The binder in this post covers a patch of helices and loops on a permuted papain-like amidase (YaeF/YiiX, C92 family) from Liquorilactobacillus satsumensis. It is a nanobody, with residues numbered sequentially along the chain.

Target: MLKTGDLVFVTATADELAKTIGASTQLNKGKNNLPSYSHVGLIEVTDHGEKFVLHATSKGGCIRETLSGFKKRVAEHCDFYRLSPRYHFDPSTVLRAAYSLLGSPYNFSFAPTAPGFYCADFIYTIFPTGIFSLIPMTFGPNHTVLPFWHDYYQKLAVKIPVAEPGINPNEMLHQVEMFTVFE

Starting binder: QVQLQESGGGLVQAGGSLRLSCAASGRTFKLRLMGWFRQAPGKEREFVATIDLIHGTTYYTDSVKGRFTISRDNAKNTVYLQMNSLKPDDTAVYYCAALDIHYVQNLGNLDYWYWGQGTQVTVSS

Computed backbone of the complex, before any changes:
């Protein structure tokens, strides 16, 4: 059963940006292959049992939408996770922080110096410091830059922020012990 | 890219109160922590208090707990330090400081912080 503070992760599928994010940030290639994720959001469950996702989206910036609408839009290609009880945080404080960021623009460059938030940056920001840690950003396997990113950043007219501080959905699951949760 | 402007310093008698303000301007959208450090003559700059601009959590050095209160006005990117029961030992230049969310892992390295110009607080007996 979902609770406020749970996270929803979207698998990298047919969308070229999502697929490339997943390929650029895939950490585990061992026998226990986890899905490669391209997106993450915060779950809210109201006192009346209504469910929402709060997240930074490329089309709407930082928004709150119903979980049912979210699931249709991602064609059910999502998994739910809960942080291990060893991590101490107040879900209501995290939710309040998420609400305070609604309406913020999306950060298309992923650069630390740009305004707005991308998906993992939004989640990193709303959680207490010390749970998640920023890492040097990667844009492909083995310190390479996938061709998609060369085109992407050329169109933005900004430098690819290789090795600048950032975070991504796959790294969040690597850093922090989480358990799958079923709706 | 961030400018910090302190105000509210001055001379006060022991046991008195003073309120410092710090307004942040410029590229403030990434700031995570704001707070105050102080430096007495001949001493190193020391931590006084911080507030987490997202969560509202406050932290204090032991010598000011119960006497100083840090607070904020989110609409203006302004933080305040209410200093009560002031002692001569509180005499120092008080510096406003701010830290970008991307460098909170480096909070112990003062080179990563933005700094104001400082405001003198003098507590006379």
């Amino acid at each position: 059963m979902l609770k406020t503070g749970d996270l929803v992760f979207v698998t990298a599928t047919a969308d070229e940006l999502a697929k490339t994010i997943g390929a650029s940030t895939q950490l585990n290639k061992g026998k226990n292959n986890l899905p490669s994720y391209s997106h993450v959001g915060l779950i809210e469950v109201t006192d009346h049992g209504e469910k929402f996702v709060l997240h930074a989206t490329s089309k709407g910036g930082c928004i709150r939408e119903t979980l049912s609408g979210f699931k249709k839009r991602v064609a059910e290609h999502c998994d739910f996770y809960r942080l291990s009880p060893r991590y101490h945080f107040d879900p209501s404080t995290v939710l309040r922080a998420a609400y305070s960021l609604l309406g913020s623009p999306y950060n298309f460059s992923f650069a630390p110096t740009a305004p707005g938030f991308y998906c993992a940056d939004f989640i990193y920001t709303i959680f207490p410091t010390g749970i998640f840690s920023l890492i040097p950003m990667t844009f492909g396997p083995n310190h390479t830059v996938l061709p998609f990113w060369h085109d992407y950043y050329q169109k933005l007219a900004v430098k690819i922020p290789v090795a600048e501080p950032g975070i991504n959905p796959n790294e969040m699951l690597h850093q922090v012990e989480m358990f799958t949760v079923f709706e | 890219q961030v400018q910090l402007q302190e105000s509210g310093g001055g001379l006060v008698q022991a046991g008195g109160s003073l309120r410092l303000s710090c307004a942040a301007s410029g590229r403030t959208f990434k700031l995570r922590l704001m707070g105050w450090f102080r430096q007495a003559p001949g001493k190193e700059r020391e931590f006084v208090a911080t507030i987490d601009l997202i969560h509202g959590t406050t932290y204090y050095t032991d010598s000011v707990k119960g006497r100083f209160t840090i607070s904020r006005d989110n609409a203006k990117n302004t933080v305040y330090l209410q200093m009560n029961s002031l002692k001569p030992d509180d005499t120092a230049v008080y510096y406003c400081a701010a830290l970008d969310i991307h460098y909170v892992q480096n909070l112990g390295n003062l080179d990563y912080w933005y700094w104001g110009q400082g405001t003198q607080v003098t507590v006379s007996s």

At the start, the binder's CDR1 lies along the target's T113–G116 loop, CDR2 rests on the helices bearing A97 and I126, and CDR3 reaches Y124 and L134. Every structure and outcome here is computed, with nothing measured in a lab. Each mutant is built on and compared with the reference, the best design so far.

## Mutant 1: I54L/H55Y

With I54L/H55Y in place, the binder is predicted to bind better. L54 keeps isoleucine's contacts with target A97 and T125, while Y55 leaves target F127 but retains T93, P128 and the hydrogen bond to I126's backbone. Either side chain may simply fit better. This becomes the reference.

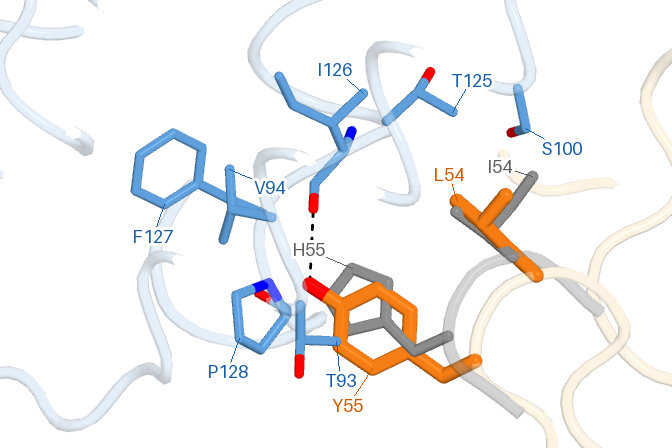
I54L/H55Y beside target T93, T125 and I126, with old side chains gray, new ones orange and target residues blue. Dashes in these pictures mark polar contacts in a single prediction; the text follows the consensus of the predictions, so the two can differ.

## Mutant 2: Q105E/Y112N

The Q105E/Y112N mutant is expected to bind worse. E105 adds a hydrogen bond to target Y124 and contact with S133, while binder position 112 has no steady contact either way. Lost packing on target P115 and P165 may outweigh the gains.

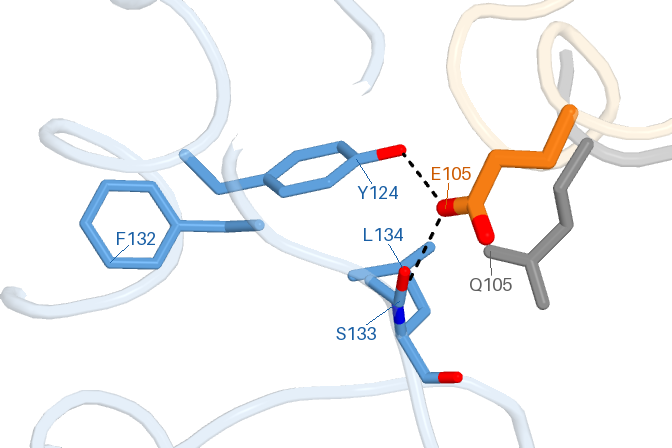
Q105E near target Y124, S133 and L134.

## Mutant 3: H102M/Q105E

H102M/Q105E is a large predicted setback. In the reference, H102 lies against target P112 and L134, and Q105 bonds to L134's backbone. The mutant cannot be placed reliably, so contacts offer no explanation.

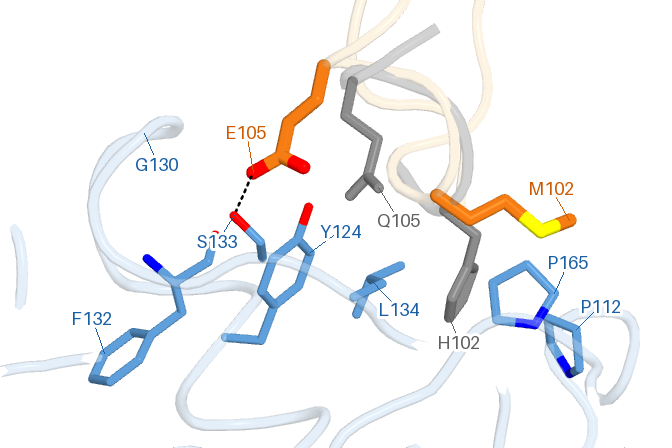
H102M/Q105E with target P112, Y124 and L134.

## Mutant 4: H102M/Q105E/G108D

For H102M/Q105E/G108D, predicted binding is higher. The flexible, nonpolar M102 settles against target P112 and P165, and E105 hydrogen-bonds to target Y124 and S133 while keeping L134's backbone.

Only G108D separates this from mutant 3, so it makes the difference in this background, despite having no steady target contact. Replacing glycine may restrain CDR3 in a useful shape. All three replacements carry forward.

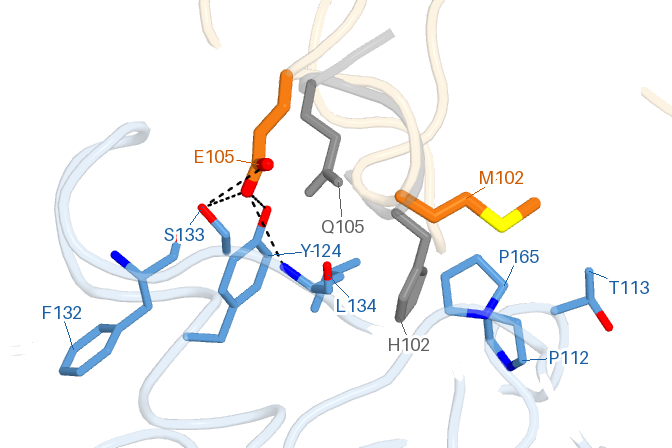
H102M/Q105E among target P112, P165, Y124 and S133.

## Mutant 5: R27E/F29M/Y55N

Modelled binding with R27E/F29M/Y55N worsens sharply, and no dependable pose emerges. The replacements reverse the charge that meets target T113's backbone and remove the rings covering target P115 and P128. Any of these could be responsible.

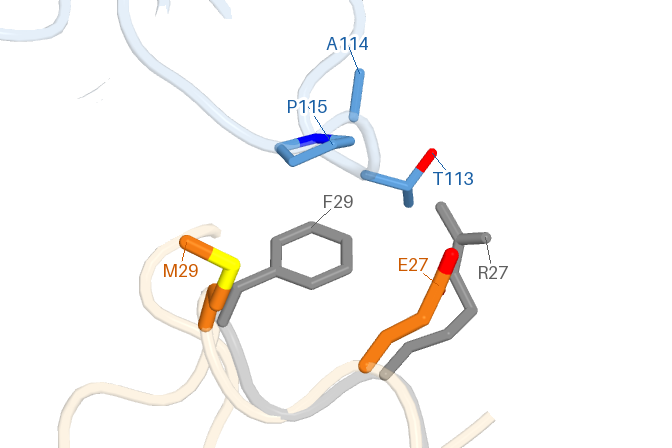
R27E/F29M laid onto the earlier pose, beside target T113, A114 and P115.

## Mutant 6: D100P/Y112N

With D100P/Y112N, the binder is expected to bind better. Neither position steadily touches the target before or after, and binder V104 loosens from target T129, so contacts do not explain the gain. Proline might stiffen CDR3, but its effect is not isolated. Both replacements join the reference.

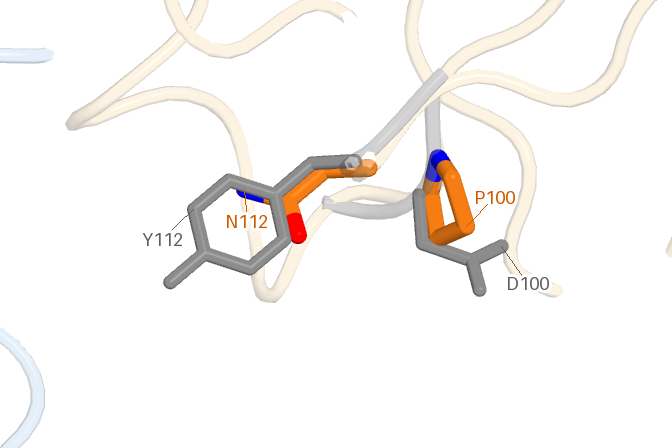
D100P/Y112N, with no target residue close enough to draw.

## Mutant 7: F29Y/L54I/Y55P

The F29Y/L54I/Y55P mutant is predicted to bind far worse. Y29 keeps phenylalanine's contacts, but I54 no longer reaches target L101. P55 only grazes the target, giving up tyrosine's broad packing and its bond to target I126, probably the heaviest loss.

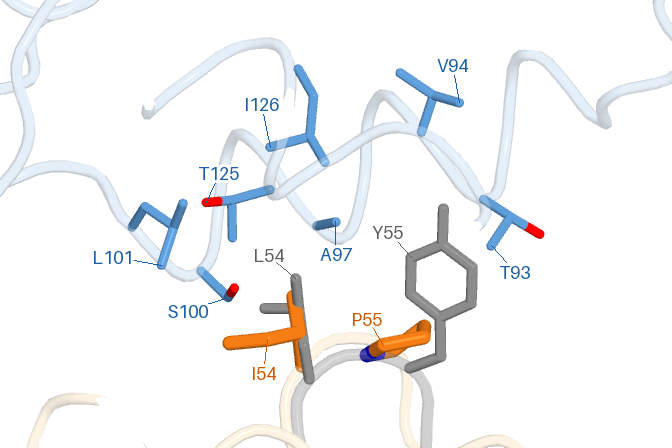
L54I/Y55P facing target T93, A97, L101 and I126.

## Mutant 8: K30R/V104Y

K30R/V104Y is a computed setback. R30 keeps the salt bridge to target D121 and adds a bond to P112's backbone, while Y104 rests on target T129. However, hydrogen bonds to target T113 and S133 disappear, suggesting that the bulkier side chains disturb their neighbours.

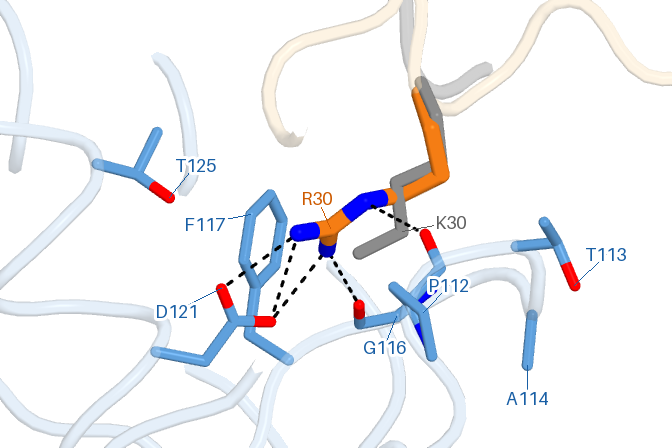
K30R near target P112, G116 and D121.

## Mutant 9: F29Y/K30P/Y55F

For F29Y/K30P/Y55F, predicted binding is much lower. Y29 trades target A114 for T113. P30 touches target F117 but loses lysine's bonds to G116 and D121, and F55, lacking a hydroxyl, loses the bond to target I126. New packing apparently cannot replace these polar links.

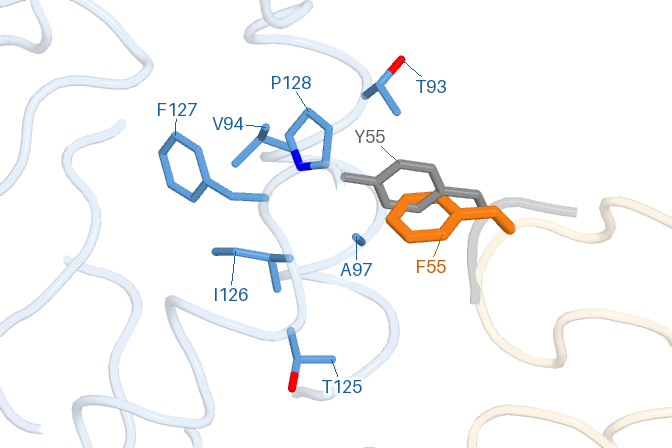
Y55F beside target T93, A97 and I126.

## Mutant 10: F29L/M102F

Computed binding with F29L/M102F worsens greatly. L29 slides from target A114 toward F117, and F102 exchanges target P165 for T113. A rigid ring may span the target's P112 and P165 less well than methionine, though F29L could equally be responsible.

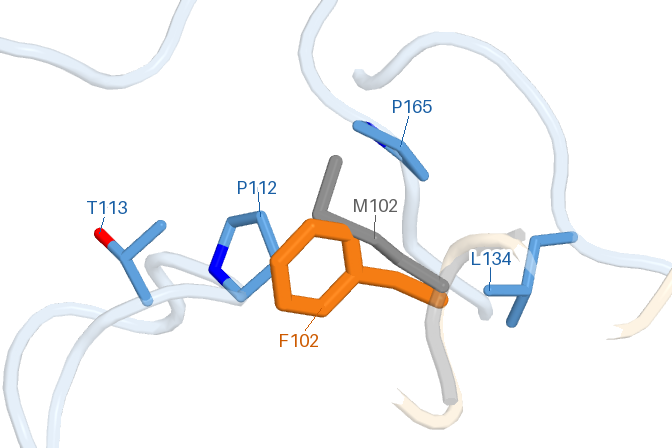
M102F with target P112, T113 and P165.

## Mutant 11: F29Y/I101P/M102H

With F29Y/I101P/M102H in place, the binder is expected to bind far worse. Y29 and H102 gain backbone hydrogen bonds to target G116 and P112 respectively, but leave A114 and P165. P101 merely brushes target Y124 and T125, where isoleucine packed. The lost nonpolar contact plausibly matters more than the new bonds.

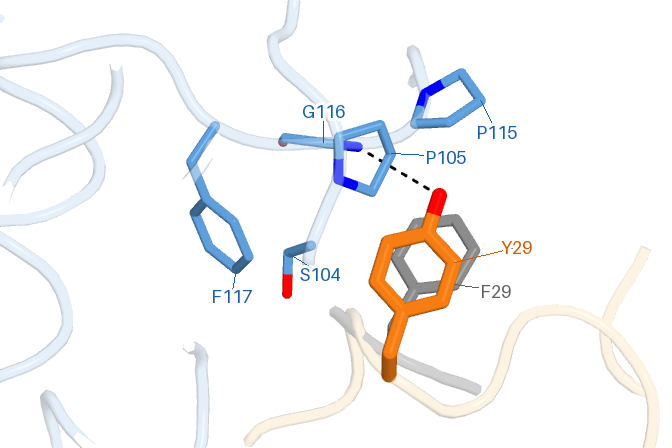
F29Y near target P105, P115 and G116, with the old binder laid onto the new pose.

## Mutant 12: R27D/K30M/R32N

The R27D/K30M/R32N mutant is modelled as binding far worse, with no trustworthy placement. It strips CDR1 of the positive side chains that bonded to target T113, G116, D121 and T125. These likely suit the backbone carbonyls and acidic group there.

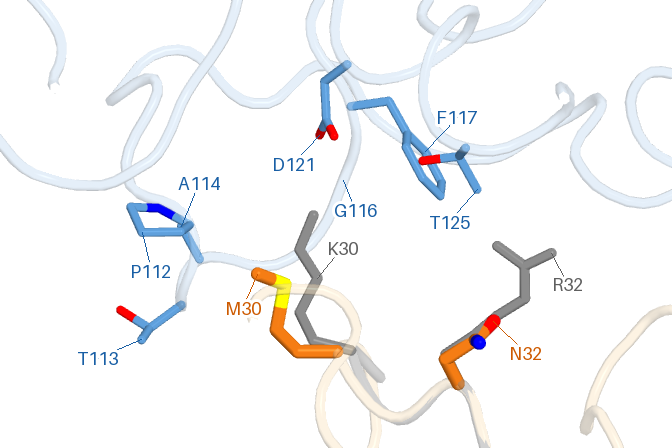
K30M/R32N laid onto the earlier pose, near target G116, D121 and T125.

## Mutant 13: R27S/I101V

R27S/I101V is a predicted setback. V101 still contacts target Y124 and T125, but the short S27 touches target P115 instead of bonding to T113. The pose shifts and binder F29 leaves target A114 and P115, hinting that arginine helps position CDR1.

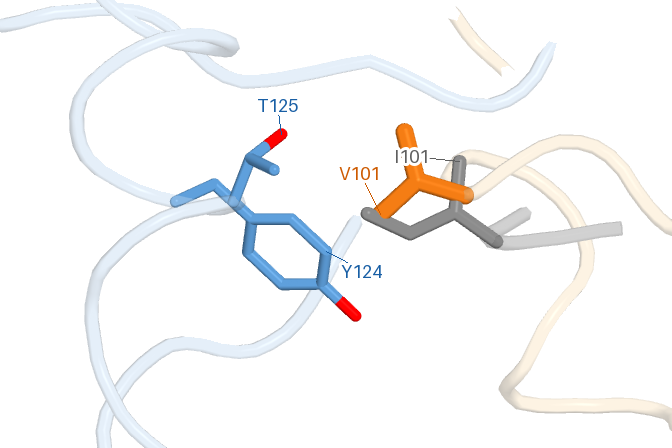
I101V against target Y124 and T125.

## Mutant 14: F29L/Y55F/I101T

For F29L/Y55F/I101T, expected binding is much lower. L29 moves off target A114 and P115 to S104 and F117, and F55 loses target I126 and P128. T101 keeps isoleucine's partners, though with a more polar surface. All three may contribute.

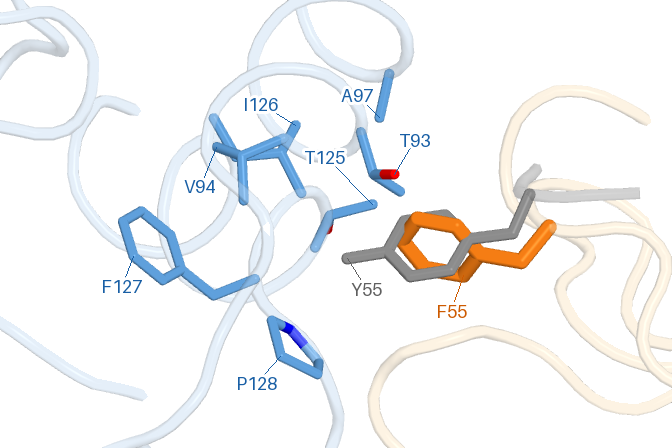
Y55F with target T93, A97, I126 and P128.

## Mutant 15: I101S/E105H

Predicted binding with I101S/E105H worsens steeply. The small S101 scarcely reaches target Y124, and H105 keeps none of glutamate's bonds to target Y124, S133 and L134. CDR3 seems to lose both its nonpolar and its polar hold there.

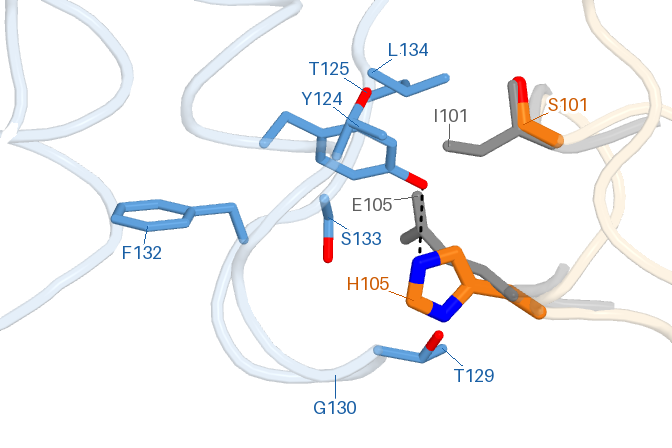
I101S/E105H near target Y124, T125, S133 and L134.

## Mutant 16: F29R/R32K

With F29R/R32K, the binder is predicted to bind worse. R29 leaves target A114 and P115 to hydrogen-bond with L101, L102 and S104. The shorter K32 loses the bond to target T125, and binder K30 loses its salt bridge, costs that the new bonds apparently do not repay.

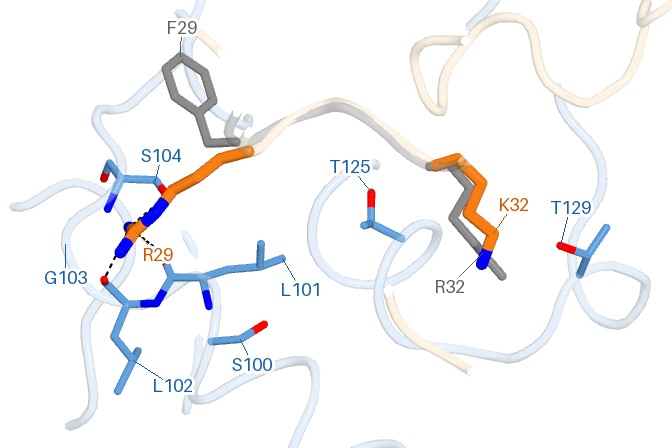
F29R/R32K near target L101, S104 and T125, with the old binder laid onto the new pose.

## What this target wants

The best design is mutant 6, which carries I54L/H55Y/D100P/H102M/Q105E/G108D/Y112N and is predicted to bind far better than the start, with a confidently modelled interface.

Final binder: QVQLQESGGGLVQAGGSLRLSCAASGRTFKLRLMGWFRQAPGKEREFVATIDLLYGTTYYTDSVKGRFTISRDNAKNTVYLQMNSLKPDDTAVYYCAALPIMYVENLDNLDNWYWGQGTQVTVSS

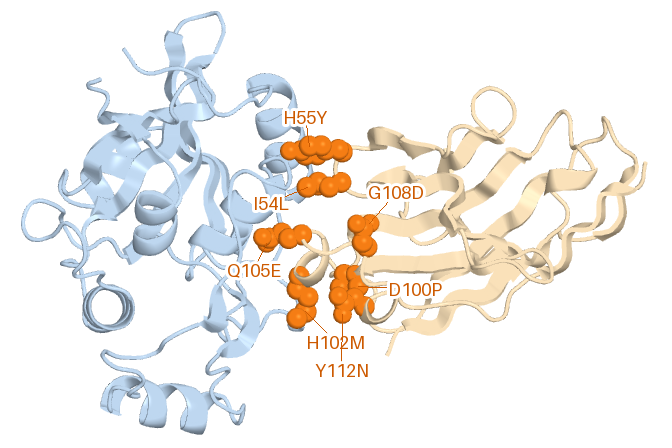
The final complex, with the target pale blue, the binder pale orange and replaced side chains as orange spheres.

Because replacements come in groups, most lessons about single positions are inferences. In CDR1, the predictions favor long, positive side chains: R27 and R32 for the backbone of target T113 and T125, and K30 for target G116 and D121. Between them, F29 covers target A114 and P115.

In CDR2, they favor a nonpolar L54 against target A97, L101 and T125, and a tyrosine at 55 that both packs and bonds to target I126. In CDR3, they favor nonpolar I101 on target Y124 and T125, flexible M102 across target P112 and P165, and E105 bonding to target Y124, S133 and L134. Positions outside direct contact matter too, as binder D108 shows.

The predictions disfavor combinations that remove CDR1's positive charges, replace F29 or Y55, shrink I101, or put proline at binder positions 30, 55 or 101. Extra hydrogen bonds are no assurance of better predicted binding when established contacts are lost along the way.